# Fitting a helical minibinder to a bacterial SH3 domain-containing protein

Target, a dipeptidyl-peptidase SH3 domain-containing protein from Sphingomonadales, or possibly one domain of it: MRADLLPSDVPTDLTERDFPLARPSEALDPLRRPVRGDLAHIRCAGRIFVPHYAVPMPHRLTDTATLVRAARAEAEALAELAQGTLFNVLDIAGGWAWGQVDEDGLVGYLPMTALVAL

Starting binder, 63 residues: SDPEEVRERIIEYIKNAPGLSARQRRAILRIAFRILREHPEDLEFLERFYENMRRAVAQIAAQ

Predicted structure:
Amino acid sequence: MRADLLPSDVPTDLTERDFPLARPSEALDPLRRPVRGDLAHIRCAGRIFVPHYAVPMPHRLTDTATLVRAARAEAEALAELAQGTLFNVLDIAGGWAWGQVDEDGLVGYLPMTALVAL
Amino acid sequence: SDPEEVRERIIEYIKNAPGLSARQRRAILRIAFRILREHPEDLEFLERFYENMRRAVAQIAAQ
Repeated sequence: MRADLLPSDVPTDLTERDFPLARPSEALDPLRRPVRGDLAHIRCAGRIFVPHYAVPMPHRLTDTATLVRAARAEAEALAELAQGTLFNVLDIAGGWAWGQVDEDGLVGYLPMTALVAL
Repeated sequence: SDPEEVRERIIEYIKNAPGLSARQRRAILRIAFRILREHPEDLEFLERFYENMRRAVAQIAAQ
């Protein structure tokens, strides 16, 4: 049987938890994909081809602030973020920062006045 | 073998690239180490990552 041709020296105590698959909702969740037009987080460089890649630069919120979907104060609110939240900035333009909360959190916009570089 | 060589080249490139601030170099290295740990044997991925990482670093250094 072809099953008998699989490597027999694979450790039998390993489980799916030792090799976690990307969570389906996070892998398919556009709100957590740091890709915008022709710009993407540098970690995407092996999976996604874009003309430009950005290196995340860590910042923290100086107060409570609303993460929004677009670089406008009236844009759809995505989340309320607490003071001290880590925000990895990928692009800055027009007084707005585009980035990602933590390492794999929500992607969106904050005003630069809400942030301090670490 | 070949993946190990590419992983080594990625790290050495970032360590020696001109035009990066210390803060930029540390941030790029941290990301690279995470990516290499997640895809240690995927040669096609590592080669694409290397090519695009070099381009990104060159763009940053030119600022």

The site runs from the target's His41, Ile42 and Arg43, through a loop bearing Ala45, Gly46, Arg47 and Phe49, to the stretch from His52 to Pro58. The target's Glu103, Ala117 and Leu118 also contribute. The binder meets this surface with helices 2 and 3.

All structures and outcomes here are computed, not measured. Each candidate is built from, and compared with, the best design so far, called the working design.

## The helices and the target's Glu103 and Tyr53

Problem 1. The binder's Leu36, in helix 2, makes no steady target contact. Does L36I weaken or strengthen the association?

Solution. It strengthens it greatly in the prediction, and L36I is kept. Ile36 makes no steady contact either, but the pose shifts and the binder's Met53 leaves the target's Ile42. The contacts do not explain the gain; branching nearer the backbone may alter how the helices settle together.

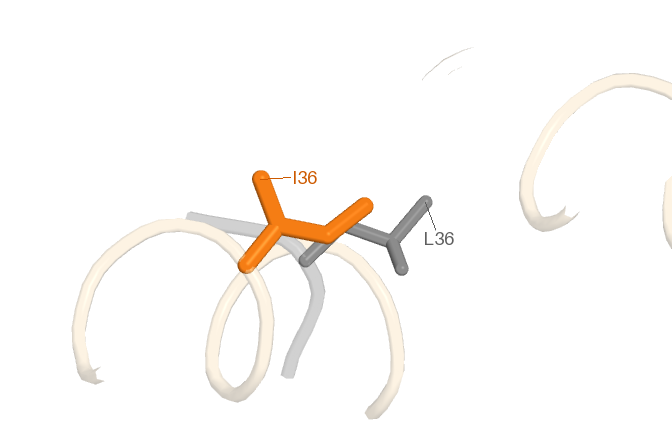
L36I, with no target residue close enough to draw; close-ups show old side chains in gray, new ones in orange and target residues in blue. These views use one predicted model apiece and draw its polar contacts as dashes; the discussion ignores those that don't recur across predictions.

Problem 2. The binder's Gln24 has no steady contact, and its Ala56 rests on the target's Tyr53. Its Arg34 forms salt bridges with the target's Glu103 and Asp104, while lying near the like-charged Arg43. Would Q24I+R34M+A56L outcompete the working design?

Solution. No, it is predicted to lose badly, with no reliable pose emerging. Methionine cannot form salt bridges, and leucine may crowd the target's Tyr53, but the three effects cannot be separated.

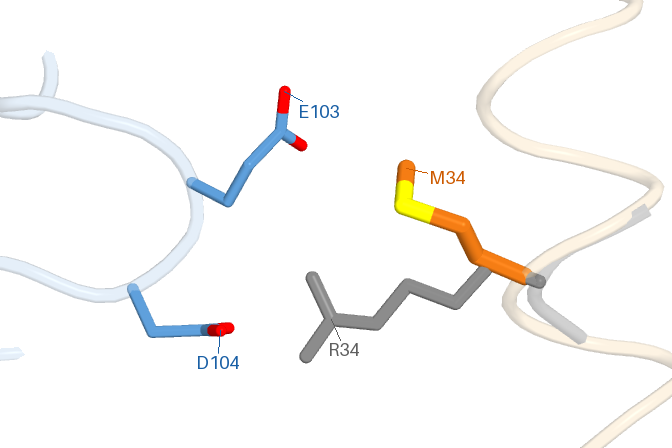
R34M beside the target's Glu103 and Asp104.

Problem 3. The binder's Asn52, in helix 3, lies against the target's Ala45 and Tyr53 and hydrogen-bonds to the Ala45 backbone. Is the N52A candidate going to bind worse?

Solution. Yes, much worse, as modelled. Ala52 touches only the target's Ala45, the pose shifts, and binder residues 31, 34 and 45 each lose a contact. With these neighbours, the asparagine's hydrogen bond probably helps position helix 3.

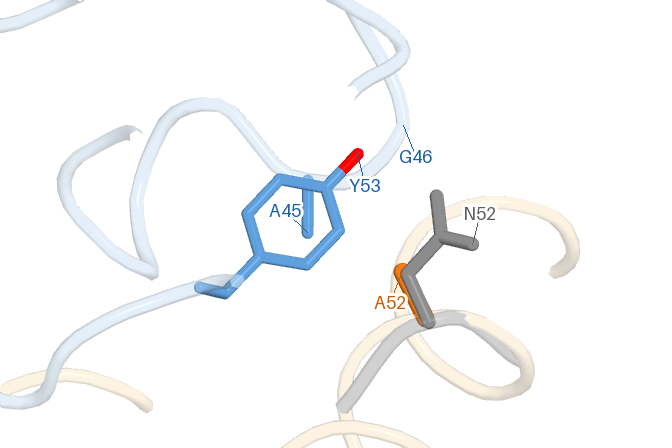
N52A with the target's Ala45, Gly46 and Tyr53.

Problem 4. The binder's Tyr13, in helix 1, has no steady contact with the target. Is binding impaired by Y13H?

Solution. Not at all; predicted binding is enhanced, and Y13H joins the working design. His13 also stays off the target, so the contacts offer no explanation.

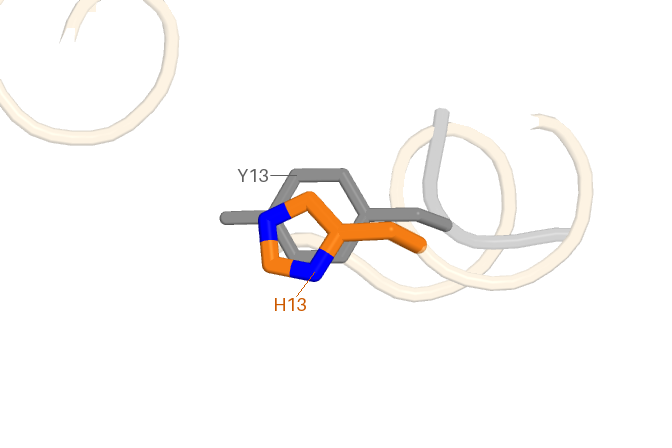
Y13H, with no target residue within drawing distance.

## Around the target's Arg43 and Arg47

Problem 5. The binder's Ile35, in helix 2, leans on the target's Arg43. Does I35Y weaken or strengthen the association?

Solution. It sharply weakens the computed association, and the binder finds no dependable placement. Tyrosine is longer than isoleucine, and its ring may lack room among the side chains that currently surround it.

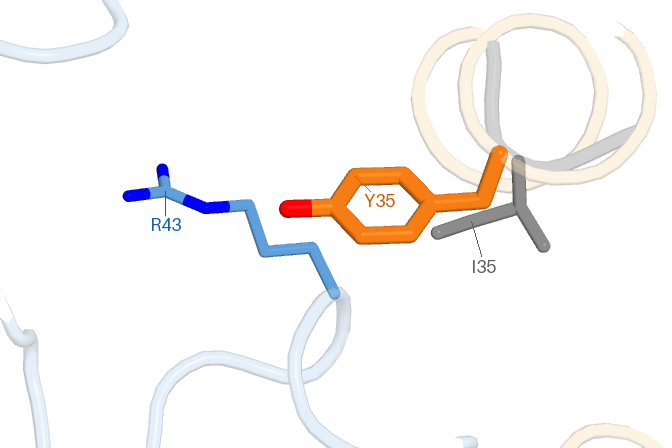
I35Y next to the target's Arg43.

Problem 6. The binder's Phe45 covers the target's Gly46 and Arg47, and its Arg48 touches Gly46 and hydrogen-bonds to that backbone. Its Asn52 contacts and hydrogen-bonds to the target's Ala45 and Tyr53. Would F45M+R48G+N52A outcompete the working design?

Solution. No, it is expected to lose by a wide margin. Met45 retains only the target's Gly46, Ala52 only Tyr53, and Gly48 nothing steady. The binder shifts toward the target's Glu16 and Phe19. Removing two hydrogen-bonding side chains plausibly loosens helix 3, and N52A alone has already proved costly.

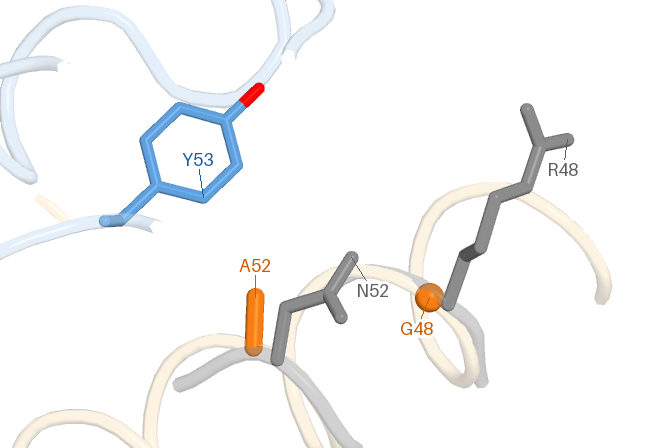
N52A and R48G with the target's Tyr53.

Problem 7. The binder's Ile31, in helix 2, nestles among the target's His41, Ile42, Arg43 and Pro56. Is the I31E candidate going to bind worse?

Solution. Yes, far worse by prediction. Glu31 touches only the target's Arg43 and approaches the similarly charged Glu103. The pose shifts, and the binder's Asn52 loses the target's Tyr53. In this setting, glutamate apparently gives up nonpolar packing without compensation.

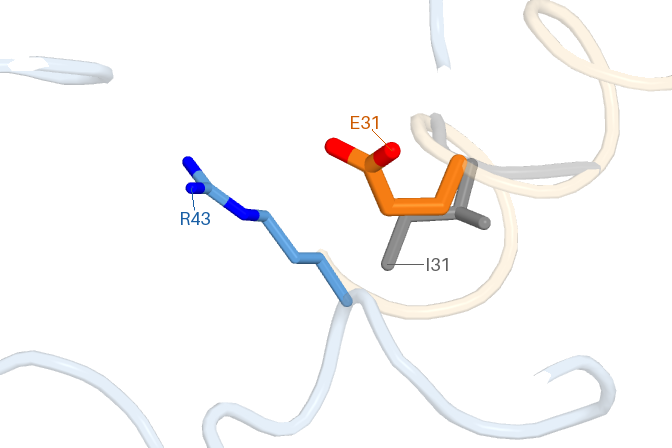
I31E beside the target's Arg43.

Problem 8. The binder's His39, in a loop, only grazes the target's Arg47. Is binding impaired by H39S?

Solution. Yes, predicted binding is severely impaired. Ser39 grazes the same residue, so the contacts leave the loss unexplained. Histidine may support the binder's own loop.

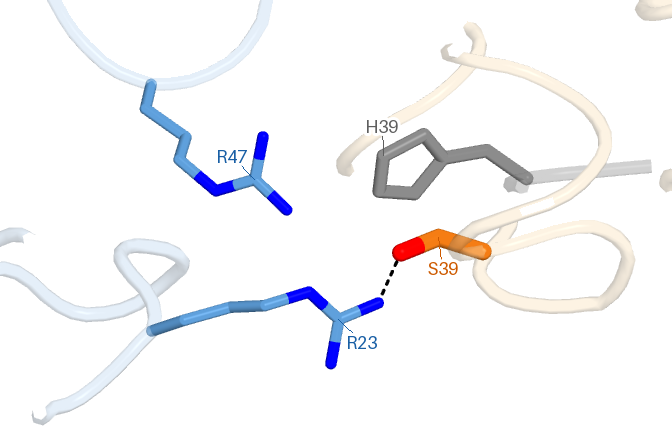
H39S with the target's Arg23 and Arg47.

## The target's Gly46 loop and Ile42

Problem 9. The binder's Arg48 rests against the target's Gly46 and hydrogen-bonds to its backbone. Does R48N weaken or strengthen the association?

Solution. It strengthens the modelled association, and R48N is carried forward. Asn48 preserves both interactions and adds contact with the target's Phe49, although the pose shifts and two contacts elsewhere lapse. A shorter, uncharged side chain may suit a loop that carries its own positive Arg47.

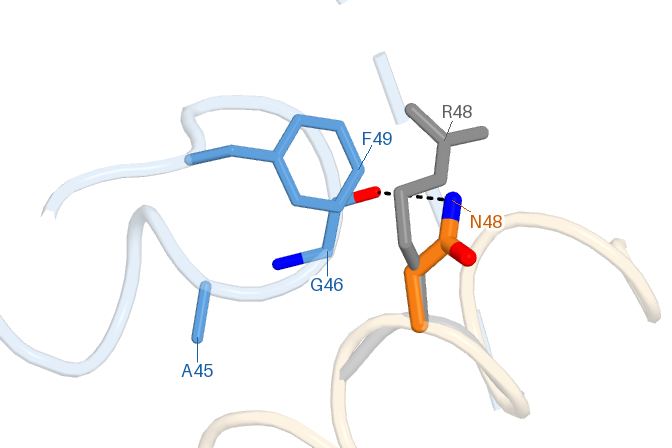
R48N with the target's Ala45, Gly46 and Phe49.

Problem 10. The binder's Phe33 has no steady contact, its Phe45 lies on the target's Gly46 and Arg47, and its Met53 touches the target's Ile42. Would F33R+F45M+M53L outcompete the working design?

Solution. Yes, plausibly it would, according to the prediction, and all three mutations stay. Arg33 makes no steady contact, Met45 touches the target's Gly46, and Leu53 just brushes Ile42. In the shifted pose, the binder's Ile28 reaches the target's Ile42 and the binder's Phe49 reaches Gly46. The binder's Arg34 loses both its salt bridges and its unfavourable approach to the target's Arg43, suggesting those bridges are dispensable here. No single mutation can be credited.

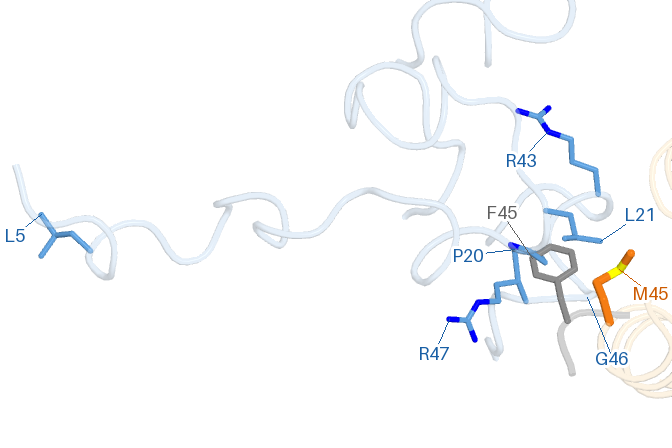
F45M with nearby target residues, including Arg43, Gly46 and Arg47.

Problem 11. The binder's Ile31 contacts the target's His41, Ile42, Arg43 and Pro56, and its Ile35 contacts Arg43. Its Asn52 touches the target's Ala45, Phe49 and Tyr53, hydrogen-bonding to Ala45 and Tyr53. Is the I31E+I35Y+N52A candidate going to bind worse?

Solution. No, it is predicted to bind better, and it becomes the working design, although each mutation alone lost heavily in an earlier background. Glu31 lies against the target's Ile42 and Pro56, still near Glu103. Tyr35 keeps the target's Arg43 and hydrogen-bonds to the Ala45 backbone, while Ala52 meets Ile42 and Tyr53. The pose shifts, adding contacts with the target's Met57, Ala117 and Leu118.

One reading is that tyrosine takes over the backbone bond from asparagine, while alanine makes room. The mutations adopted in the meantime may matter too.

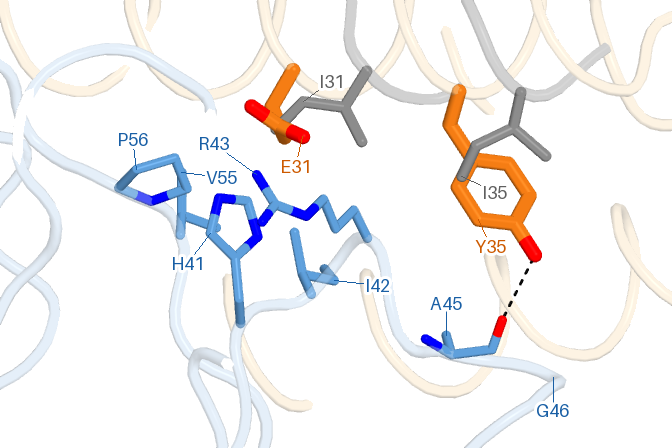
I31E and I35Y among target residues including Ile42, Arg43, Ala45 and Pro56.

## From the target's Pro56 across to Gly46

Problem 12. The binder's Arg30 skims the target's Pro56 and Pro58. Its Glu31 touches the target's Ile42 and Pro56, near Glu103, and its Tyr35 touches Arg43 and bonds to the Ala45 backbone. Is binding impaired by R30E+E31V+Y35I?

Solution. Yes, heavily impaired in the model. Glu30 has no steady contact. Val31 reaches the target's His41, Ile42, Arg43 and Pro56, but Ile35 keeps only Arg43, and the binder's Ala52 leaves Ile42. Neither binder residue 35 nor 52 can now offer Ala45 a side-chain hydrogen bond, a plausible but unisolated cause.

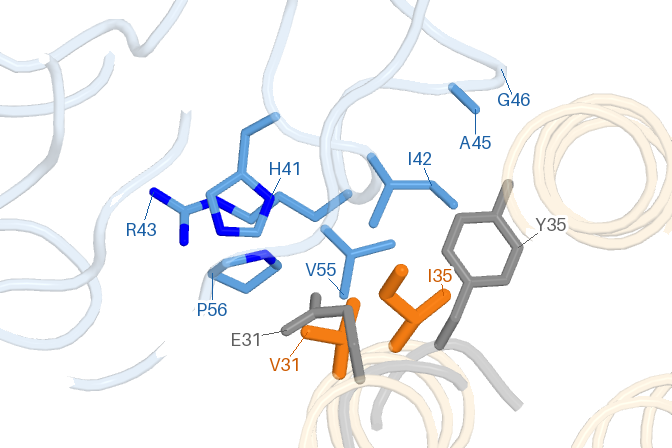
E31V and Y35I with target residues including His41, Ile42, Arg43 and Pro56.

Problem 13. The binder's Arg30 and Glu31 sit as before, by the target's Pro56, and its Ala52 touches the target's Ile42 and Tyr53. Does R30M+E31H+A52V weaken or strengthen the association?

Solution. It weakens the predicted association markedly, and the binder adopts a different pose. Met30 has no steady partner. His31 touches the target's Ile42 and Arg43 and bonds to the backbone of Ile42 and Ala45, while Val52 contacts Ala45 and Tyr53. The bulkier residues at 31 and 52 may displace the helices, at a cost the new bonds do not repay.

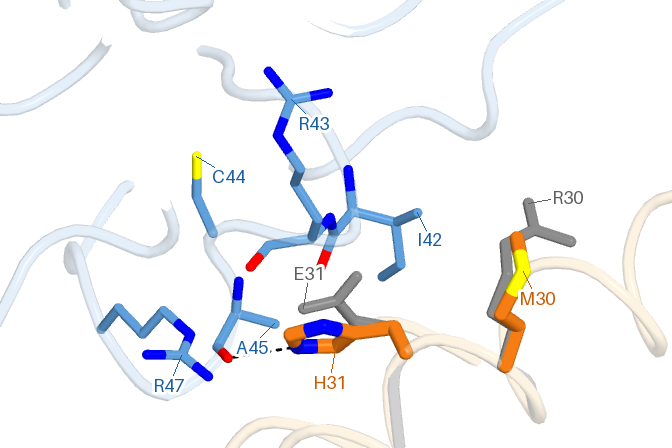
E31H and R30M with target residues including Ile42, Arg43 and Ala45.

Problem 14. The binder's Ala27 touches the target's Met57, its Arg34 again contacts and forms a salt bridge with Glu103, and its Leu53 rests on Ile42. Would A27E+R34Y+L53F outcompete the working design?

Solution. No, the prediction has it losing heavily, in a different pose. Glu27 meets the target's Val55 and Phe53 stays on Ile42. Tyr34 moves to the target's Phe19, Pro20 and Arg23, bonding to the Pro20 backbone. Larger side chains may disrupt the close fit, though the blame cannot be apportioned.

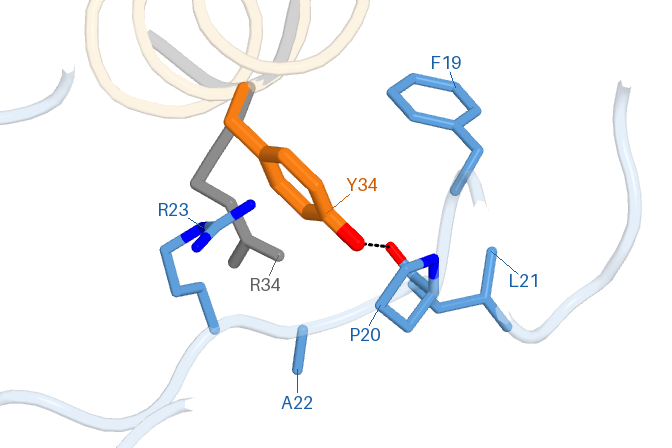
R34Y with target residues Phe19 through Arg23.

Problem 15. The binder's Glu31 contacts the target's Ile42 and Pro56, its Leu53 contacts Ile42, and its Ile60 contacts Val55. Is the E31L+L53Y+I60Q candidate going to bind worse?

Solution. Yes, it is expected to bind far worse, and no trustworthy pose appears. Tyrosine may crowd the target's Ile42, and polar glutamine is a poorer partner for Val55. Leucine's own effect remains unknown.

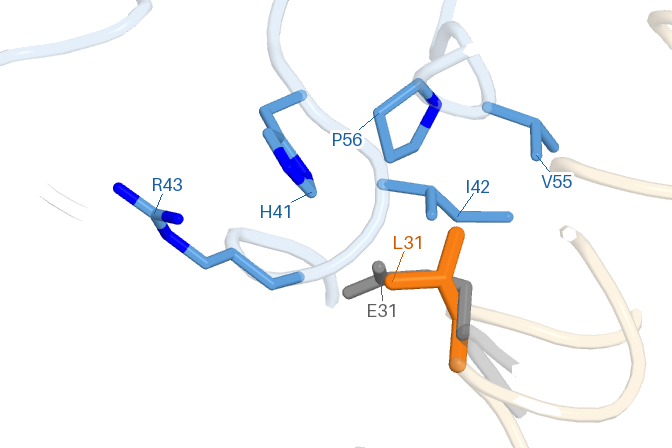
E31L with the target's His41, Ile42, Arg43, Val55 and Pro56.

Problem 16. The binder's Asn48 now touches only the target's Gly46, without a hydrogen bond. Is binding impaired by N48L?

Solution. No, predicted binding is preserved, and the working design stays unchanged. Leu48 makes the same contact, though the binder's Arg34 stops packing against the target's Glu103. In this pose, size seems to matter more than polarity at position 48.

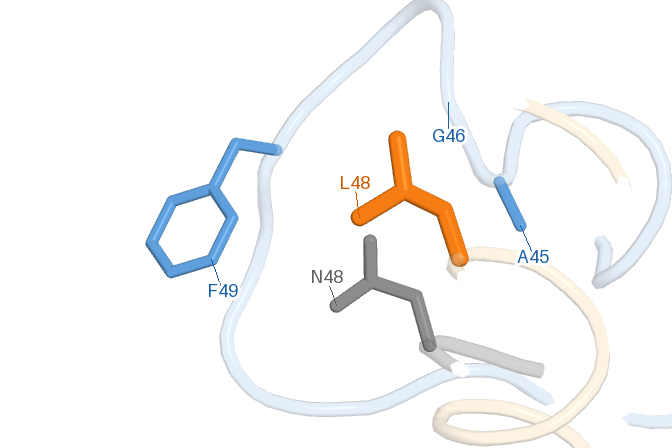
N48L with the target's Ala45, Gly46 and Phe49.

## The whole interface

The best design is candidate 11. It carries Y13H+I31E+F33R+I35Y+L36I+F45M+R48N+N52A+M53L and is predicted to bind far better than the start, with a confidently modelled interface.

Final binder: SDPEEVRERIIEHIKNAPGLSARQRRAILREARRYIREHPEDLEMLENFYEALRRAVAQIAAQ

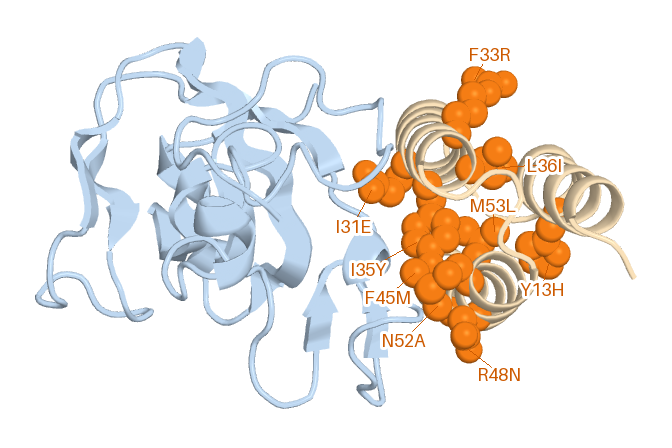
The final complex, with the target pale blue, the binder pale orange and side chains that differ from the start as orange spheres.

The predictions favor nonpolar cover for the target's Ile42, Tyr53 and Val55, supplied by the binder's Ile28, Phe49, Ala52, Leu53 and Ile60. They also favor a hydrogen bond to the target's Ala45 backbone, from binder Asn52 or Tyr35. Glu31, Tyr35 and Ala52 are favored as a set, and should not be assumed to help separately.

At the edges, binder Met45 and a medium-sized, uncharged residue 48 cover the target's Gly46 loop. Binder Gln24 and Ala27 meet the target's Met57, binder Arg23 bonds to the Leu118 backbone, and binder Arg34 pairs with Glu103. Ile36, His13 and His39 are favored despite little or no target contact.

The predictions discourage leaving the target's Ala45 without a hydrogen-bond partner. They also disfavor aromatics at binder position 53 and replacements of binder Arg30 or Arg34, although those were tried only alongside other mutations.